The target is a plasmid stabilization protein from Myroides, or possibly one domain of it: MSKSPYKIKVDTKVLFDLQDAIYYLNSKQTNLGEEFLNEYSSALSYLENSPYTQLRYKDVHCFPLKRFKYMIHFRIEEQEKTITIYAVLSTHYEPNKHWL

The starting binder is an 80-residue miniprotein: DEERYERILDEFARKLFQLYDTVYEENGGRLDPDVEARLESLLRIFARMFRRRLIEEGLADESFSDEEALRRLREALAER

Computed backbone of the complex, before any changes:
Amino acid sequence: MSKSPYKIKVDTKVLFDLQDAIYYLNSKQTNLGEEFLNEYSSALSYLENSPYTQLRYKDVHCFPLKRFKYMIHFRIEEQEKTITIYAVLSTHYEPNKHWL
Amino acid sequence: DEERYERILDEFARKLFQLYDTVYEENGGRLDPDVEARLESLLRIFARMFRRRLIEEGLADESFSDEEALRRLREALAER
Repeated sequence: MSKSPYKIKVDTKVLFDLQDAIYYLNSKQTNLGEEFLNEYSSALSYLENSPYTQLRYKDVHCFPLKRFKYMIHFRIEEQEKTITIYAVLSTHYEPNKHWL
Repeated sequence: DEERYERILDEFARKLFQLYDTVYEENGGRLDPDVEARLESLLRIFARMFRRRLIEEGLADESFSDEEALRRLREALAER
């Protein structure tokens, strides 16, 4: 039982990922971007306290959002008690793949 | 209702501050212009969502502009 949450760091790539997600979701329905951000923020708060919770890939840490089909990709630096978020990507739709 | 307004403003400012703080900390307090432009774009997105939320809550009407929402959000961000 840990009372010392991990420190969250966010890679600059995530800024682009978040913007892309918000633009896409708001193009579908006006308030979806805000709702996505709420779920993203809740997920980060959860990870601060329970970073070893979700494993589809043993060497890669991923946290799937429940409502929105996006996955938070992160790594843990246990020595520094730091979680680095390095990507937030759609699990269901990859817009750039089908164009190329 | 002033309390609801302040709560909503704080909600948006807190999420933005988290993005700014973690990005600045990671880069030693100096950012590439492309990253700064991205943060500014996100700030404007947050301002539009903040404005829309206030209108939905009955705390503002259409005369409360995107630019005024942006100004209020910048002020709240700077206070942190």

The site spans a target strand (Ile8 to Val10), a helical stretch bearing Leu15, Phe16 and Gln19, and another running from Glu34 to Glu48. At the outset, the binder's first helix reached the strand and target Asn38, while its second lay against target Leu15, Gln19 and Leu37. All structures and binding effects described here were computed, and none was measured. Mutations always refer to the binder, and each variant was compared with its parent, the best design up to that point.

The first variant, R38Y, ranked far worse than the starting design. Arg38, in the binder's second helix, had rested against target Leu15, Phe16 and Gln19 and hydrogen-bonded to Gln19. With tyrosine, no reliable complex could be modelled. A rigid ring probably cannot reproduce arginine's combination of a flexible, greasy stem and a polar tip.

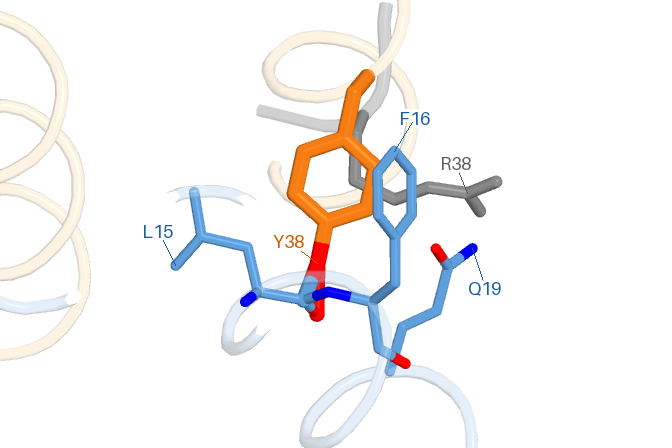
R38Y beside target Leu15, Phe16 and Gln19, with the old side chain in gray, the new one in orange and target residues in blue. Dashes in these pictures mark polar contacts in a single prediction; a bond that most other predictions lack is treated as absent in the text.

K15Q/F46Y came out ahead in the prediction and became the parent. In the first helix, Lys15 had hydrogen-bonded to target Asn38, whereas glutamine bonded to Ser41. In the second, Tyr46 kept phenylalanine's contact with target Leu37. Elsewhere, binder Arg14 and Gln18 engaged target Glu48, and binder Glu11 no longer sat near the like-charged Glu34, though a salt bridge to target Lys7 was lost. Neither mutation can be credited alone.

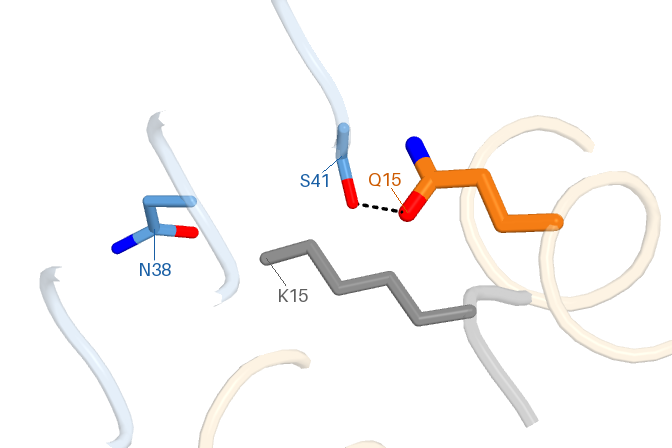
K15Q with target Asn38 and Ser41.

M49N was predicted to strengthen binding and was carried forward. Met49, in the second helix, had lain against target Glu34, Leu37 and Asn38. Asparagine gave up Leu37 but hydrogen-bonded to Asn38 and the backbone of Glu34, while binder Gln15 gained bonds to target Ser45 and the Ser41 backbone. A short amide seems well suited to this polar patch.

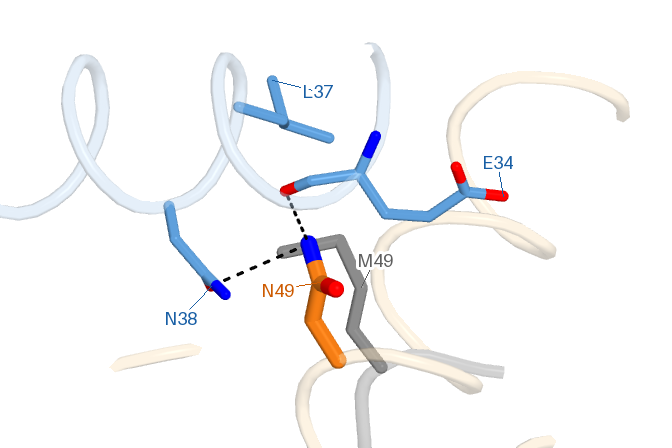
M49N with target Glu34, Leu37 and Asn38.

With L42S, predicted binding weakened sharply. Leu42 had extended from the second helix onto target Leu15, and the serine variant yielded no dependable bound structure. A small polar side chain would presumably leave that hydrophobic surface uncovered.

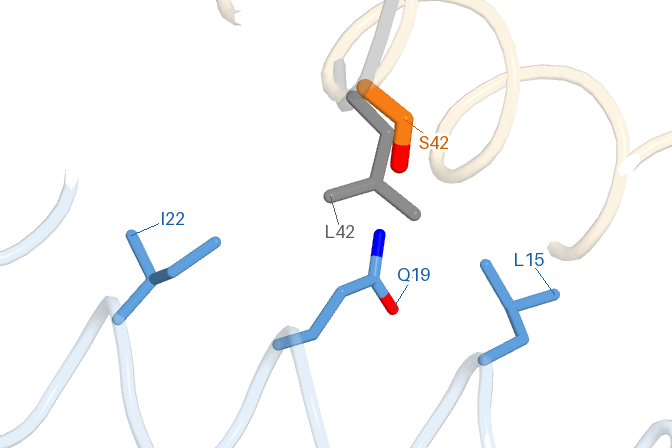
L42S, laid onto the earlier design's structure, with target Leu15, Gln19 and Ile22.

R48L was predicted to be neutral and was not kept. Arg48 in the second helix had formed a salt bridge with target Glu34, which leucine merely leaned against. Binder Asn49 also lost hold of target Asn38, and binder Gln18 of Glu48. These losses cost surprisingly little, suggesting that the salt bridge was dispensable.

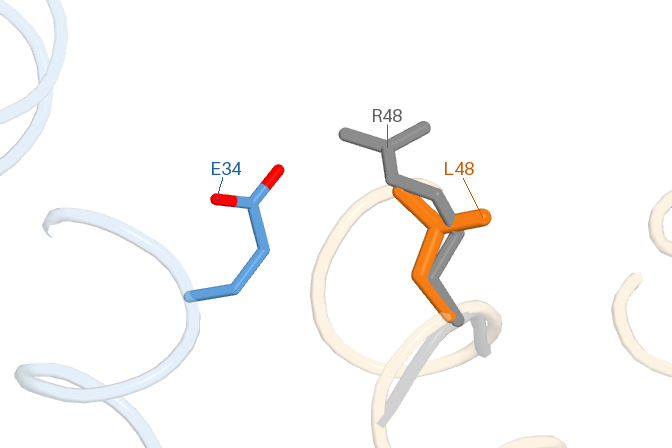
R48L with target Glu34.

R52N likewise ranked about level, leaving the parent in place. Arg52, farther along the second helix, had hydrogen-bonded to Asn31 in a target loop. The shorter asparagine found no lasting partner, so that bond apparently contributed little.

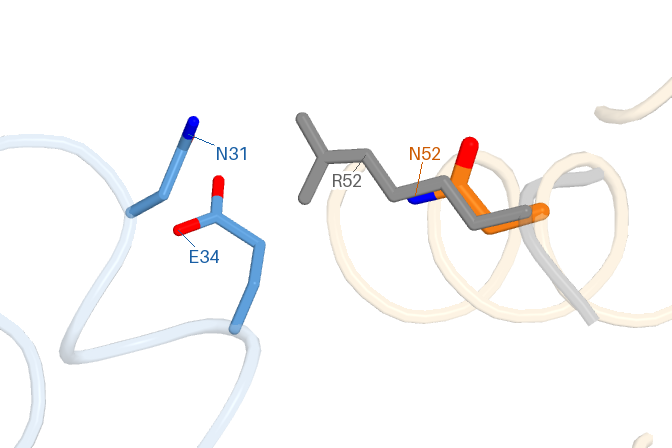
R52N with target Asn31 and Glu34.

At the same position, R52F came out far behind in the prediction, and no trustworthy complex emerged. Losing the bond to target Asn31 cannot explain this, since asparagine had lost it too. A bulky aromatic ring may fit poorly among these polar residues.

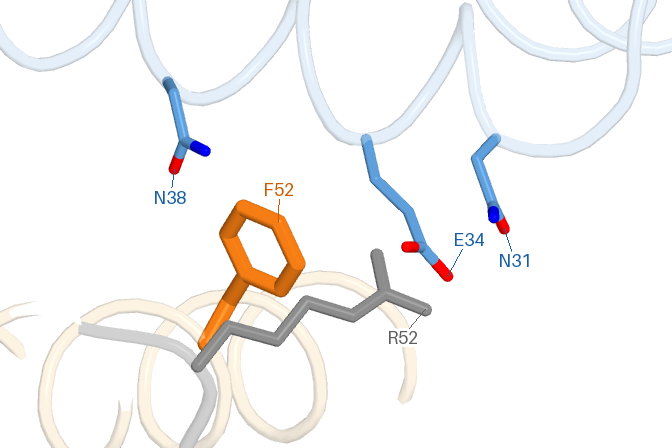
R52F with target Asn31, Glu34 and Asn38.

L42Q was expected to reduce affinity greatly. Glutamine still touched target Leu15, as leucine had, and binder Glu25 even gained a salt bridge to target Lys9. The contacts alone do not explain the drop, but together with serine it suggests a penalty for placing polar groups against this hydrophobic surface.

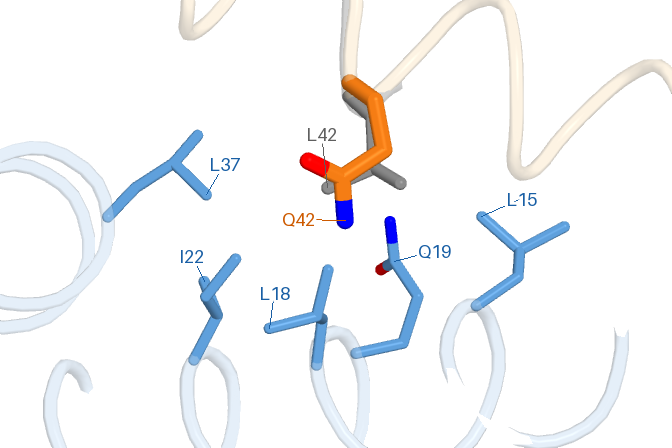
L42Q with target Leu15, Leu18, Gln19, Ile22 and Leu37.

The double mutant L39H/R52E ranked much worse. In the parent's second helix, Leu39 contacted target Leu15 and Arg52 bonded to Asn31; the variant could not be placed on the target with any certainty. Histidine may be too polar for Leu15, and glutamate may be repelled by target Glu34, but the two effects cannot be separated.

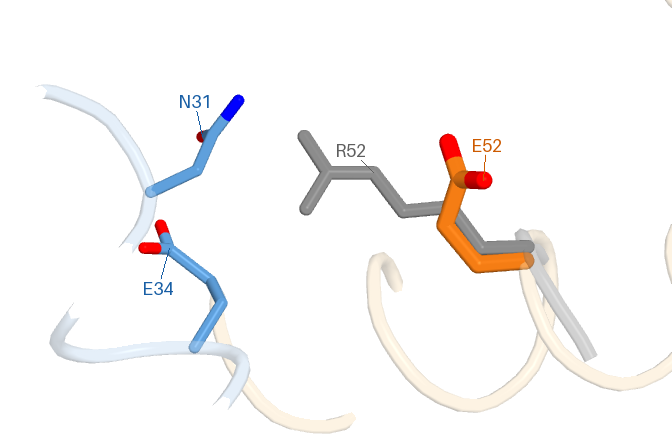
R52E, laid onto the earlier design's structure, with target Asn31 and Glu34.

Q15M was predicted to be deleterious. Methionine stayed against target Ser41 but lost glutamine's hydrogen bonds to Ser45 and the Ser41 backbone, and a new contact between binder Leu42 and target Leu18 did not compensate. A wholly nonpolar side chain may be a poor match for these serines.

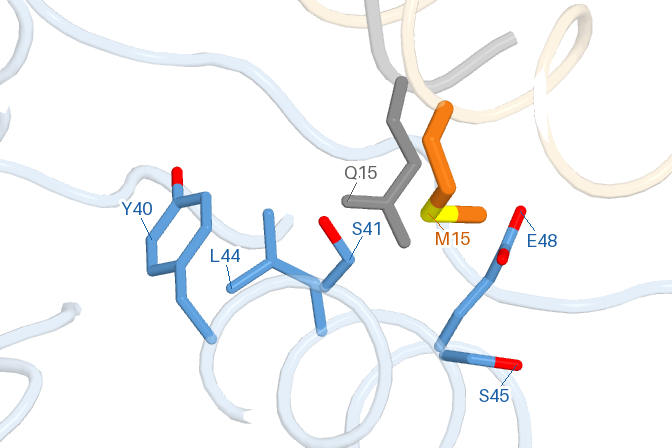
Q15M with target Tyr40, Ser41, Leu44, Ser45 and Glu48.

V35I/R52K was expected to enhance affinity and became the new parent. Val35, early in the second helix, had only grazed target Leu15, while the larger isoleucine met both Leu15 and Phe16. Lys52 exchanged arginine's bond to target Asn31 for a salt bridge with Glu34. Better hydrophobic coverage, charge pairing or both could account for the gain.

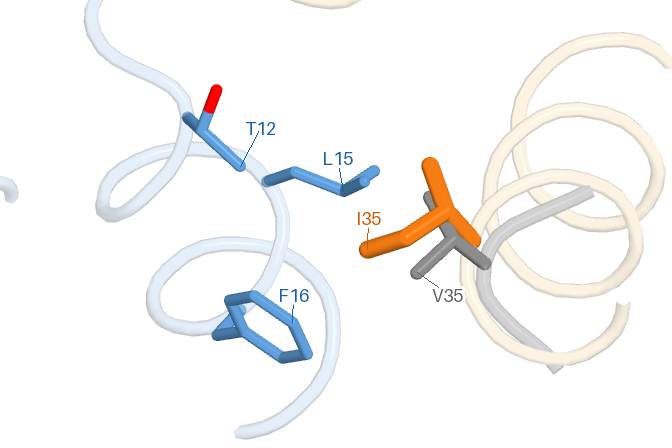
V35I with target Thr12, Leu15 and Phe16.

L39E ranked far below this parent. Leucine had sat firmly on target Leu15, but glutamate only brushed Leu15 and Gln19. A carboxylate is costly to strip of water and is a poor partner for leucine, which probably explains the result.

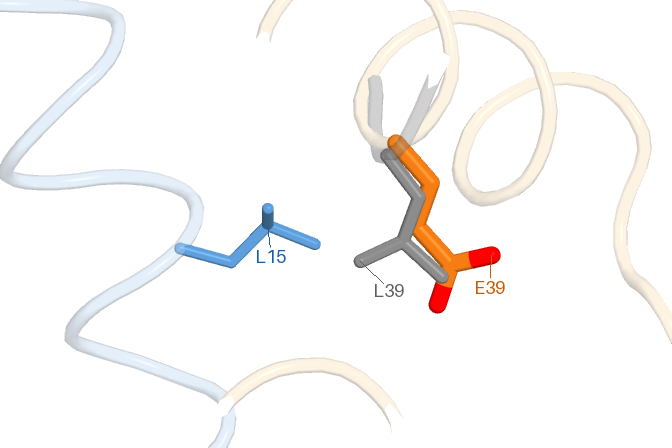
L39E with target Leu15.

I35P/K52M was predicted to be strongly deleterious, with no convincing bound arrangement. It replaced the isoleucine covering target Leu15 and Phe16 and the lysine paired with Glu34. Proline can distort a helix and methionine cannot form a salt bridge, though the share of each is unknown.

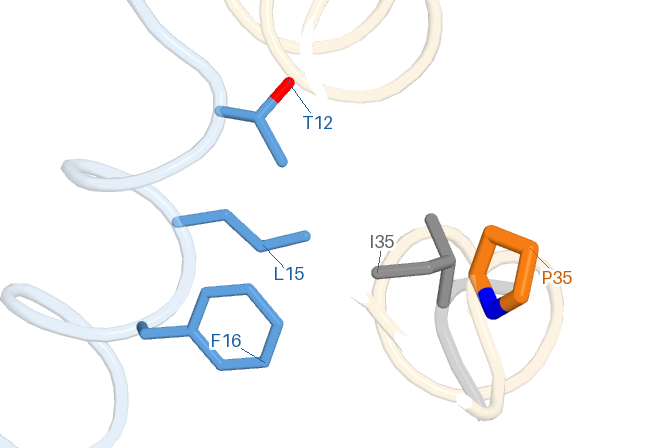
I35P, laid onto the earlier design's structure, with target Thr12, Leu15 and Phe16.

L42V left predicted binding essentially unchanged and was set aside. Valine kept leucine's contact with target Leu15 but not with Gln19, and binder Ile35 slipped off Leu15. Unlike serine and glutamine, this smaller hydrophobic residue was tolerated, implying that nonpolar character mattered more than exact shape.

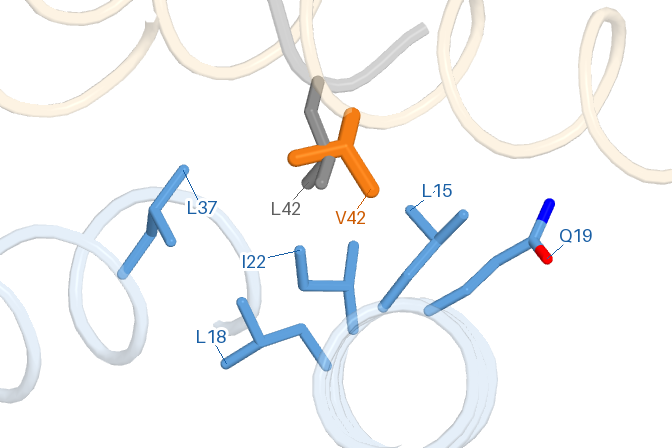
L42V with target Leu15, Leu18, Gln19, Ile22 and Leu37.

L42M ranked better and was adopted. Where leucine touched target Leu15 and Gln19, methionine also reached Leu18, Ile22 and Leu37, although binder Ile35 again lost Leu15. Its long, flexible, nonpolar chain appears to fill the space between the target's helices more completely.

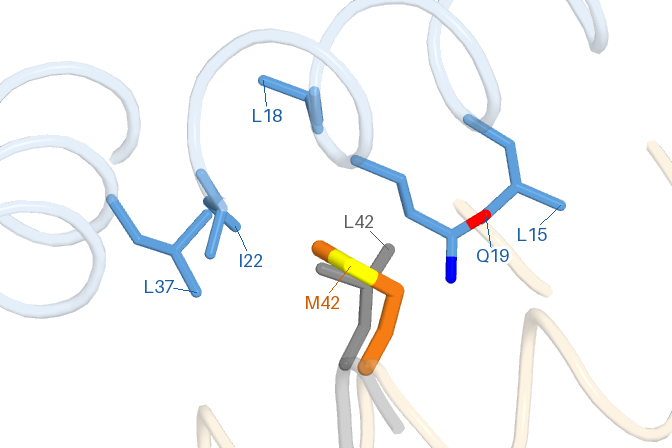
L42M with target Leu15, Leu18, Gln19, Ile22 and Leu37.

Q18I/N49M was predicted to be neutral overall, so the parent stayed. In the first helix, Ile18 kept contact with target Ile8 and added Val10 but lost glutamine's bond to Glu48. Met49 regained target Leu37 while giving up the bonds to Glu34 and Asn38. Elsewhere, binder Gln15 lost hydrogen bonds as Glu26 and Tyr46 gained them. Gains and losses may have cancelled, so neither mutation was shown to be neutral by itself.

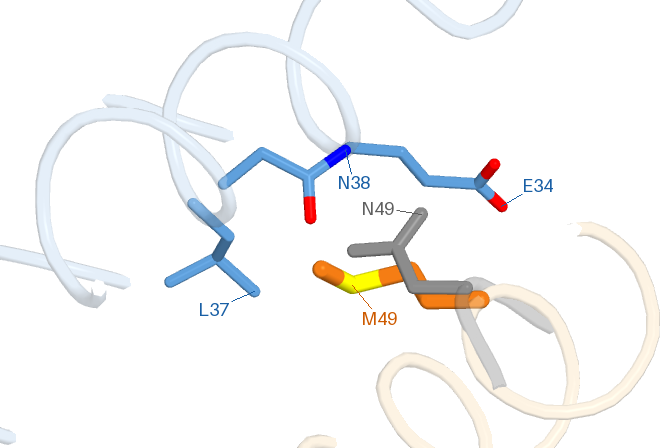
N49M with target Glu34, Leu37 and Asn38.

R38W/M42S came out well behind in the prediction, and no credible complex was found. It removed both the arginine bonded to target Gln19 and the methionine reaching from Leu15 to Leu37. An aromatic residue at binder position 38 and serine at 42 had each fared badly before, so either could have been enough.

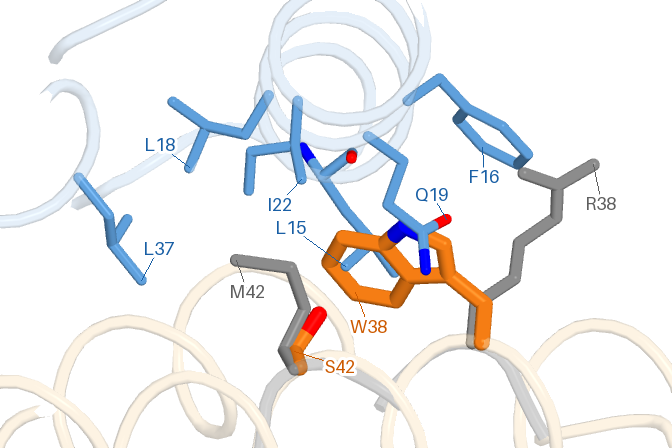
R38W/M42S, laid onto the earlier design's structure, with target Leu15, Phe16, Leu18, Gln19, Ile22 and Leu37.

T22S was predicted to be beneficial and became the parent. Serine, in the first helix, preserved threonine's hydrogen bond to the backbone of target Val10 and lay against Lys9 and Val10 rather than Val10 and Asp11. Binder Glu26 and Asn27 gained hydrogen bonds to target Thr12. Removing a methyl group may have let the helix settle more favorably along the strand.

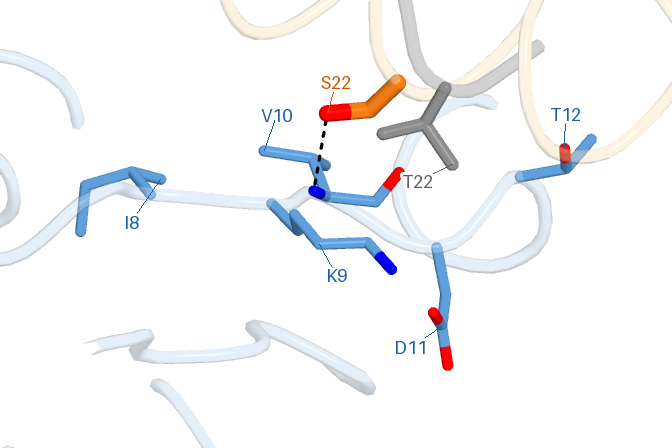
T22S with target Ile8, Lys9, Val10, Asp11 and Thr12.

Q15Y ranked about the same and was not retained. Tyrosine stayed against target Ser41 but lost glutamine's bond to Ser45. Methionine had also lost that bond and, in an earlier parent, fared worse, so the bond alone does not explain this position. Tyrosine's broad ring or polar hydroxyl may have compensated.

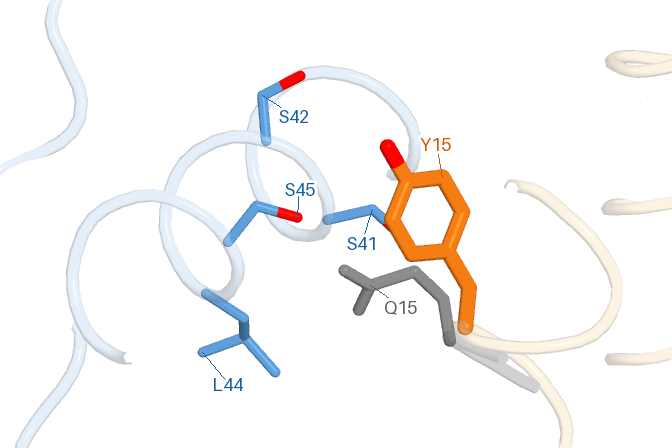
Q15Y with target Ser41, Ser42, Leu44 and Ser45.

The best design carried K15Q/T22S/V35I/L42M/F46Y/M49N/R52K. It ranked far better than the start, and its interface was modelled with confidence: DEERYERILDEFARQLFQLYDSVYEENGGRLDPDIEARLESMLRIYARNFRKRLIEEGLADESFSDEEALRRLREALAER

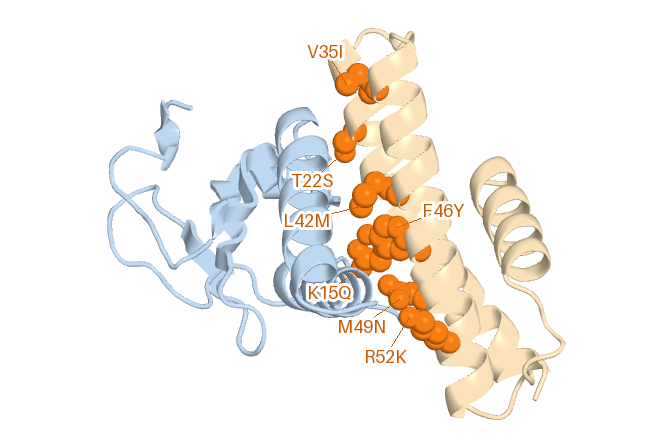
The final complex, with the target in pale blue, the binder in pale orange and side chains that differ from the start as orange spheres.

For this target, the predictions favor a hydrophobic center around its Leu15, covered from the binder's second helix. Binder position 42 did best with methionine, which extended to target Leu18, Ile22 and Leu37, and it tolerated leucine or valine. Leucine was preferred at binder position 39 and arginine at 38, where the side chain both covered target Leu15 and Phe16 and bonded to Gln19.

Around that center, the predictions favor well-placed polar groups on the binder: Ser22 against the backbone of target Val10, Asn49 against Glu34 and Asn38, and Gln15 against Ser41 and Ser45, with tyrosine an acceptable alternative at 15. Binder Ile35, Tyr46 and Lys52 arrived only in paired mutations, so their individual value remains uncertain, while positions 48 and 52 could each give up arginine at little predicted cost. The choices to avoid are polar or charged residues at binder positions 39 and 42, aromatic rings at 38, phenylalanine at 52, methionine at 15 and, probably, proline within the second helix.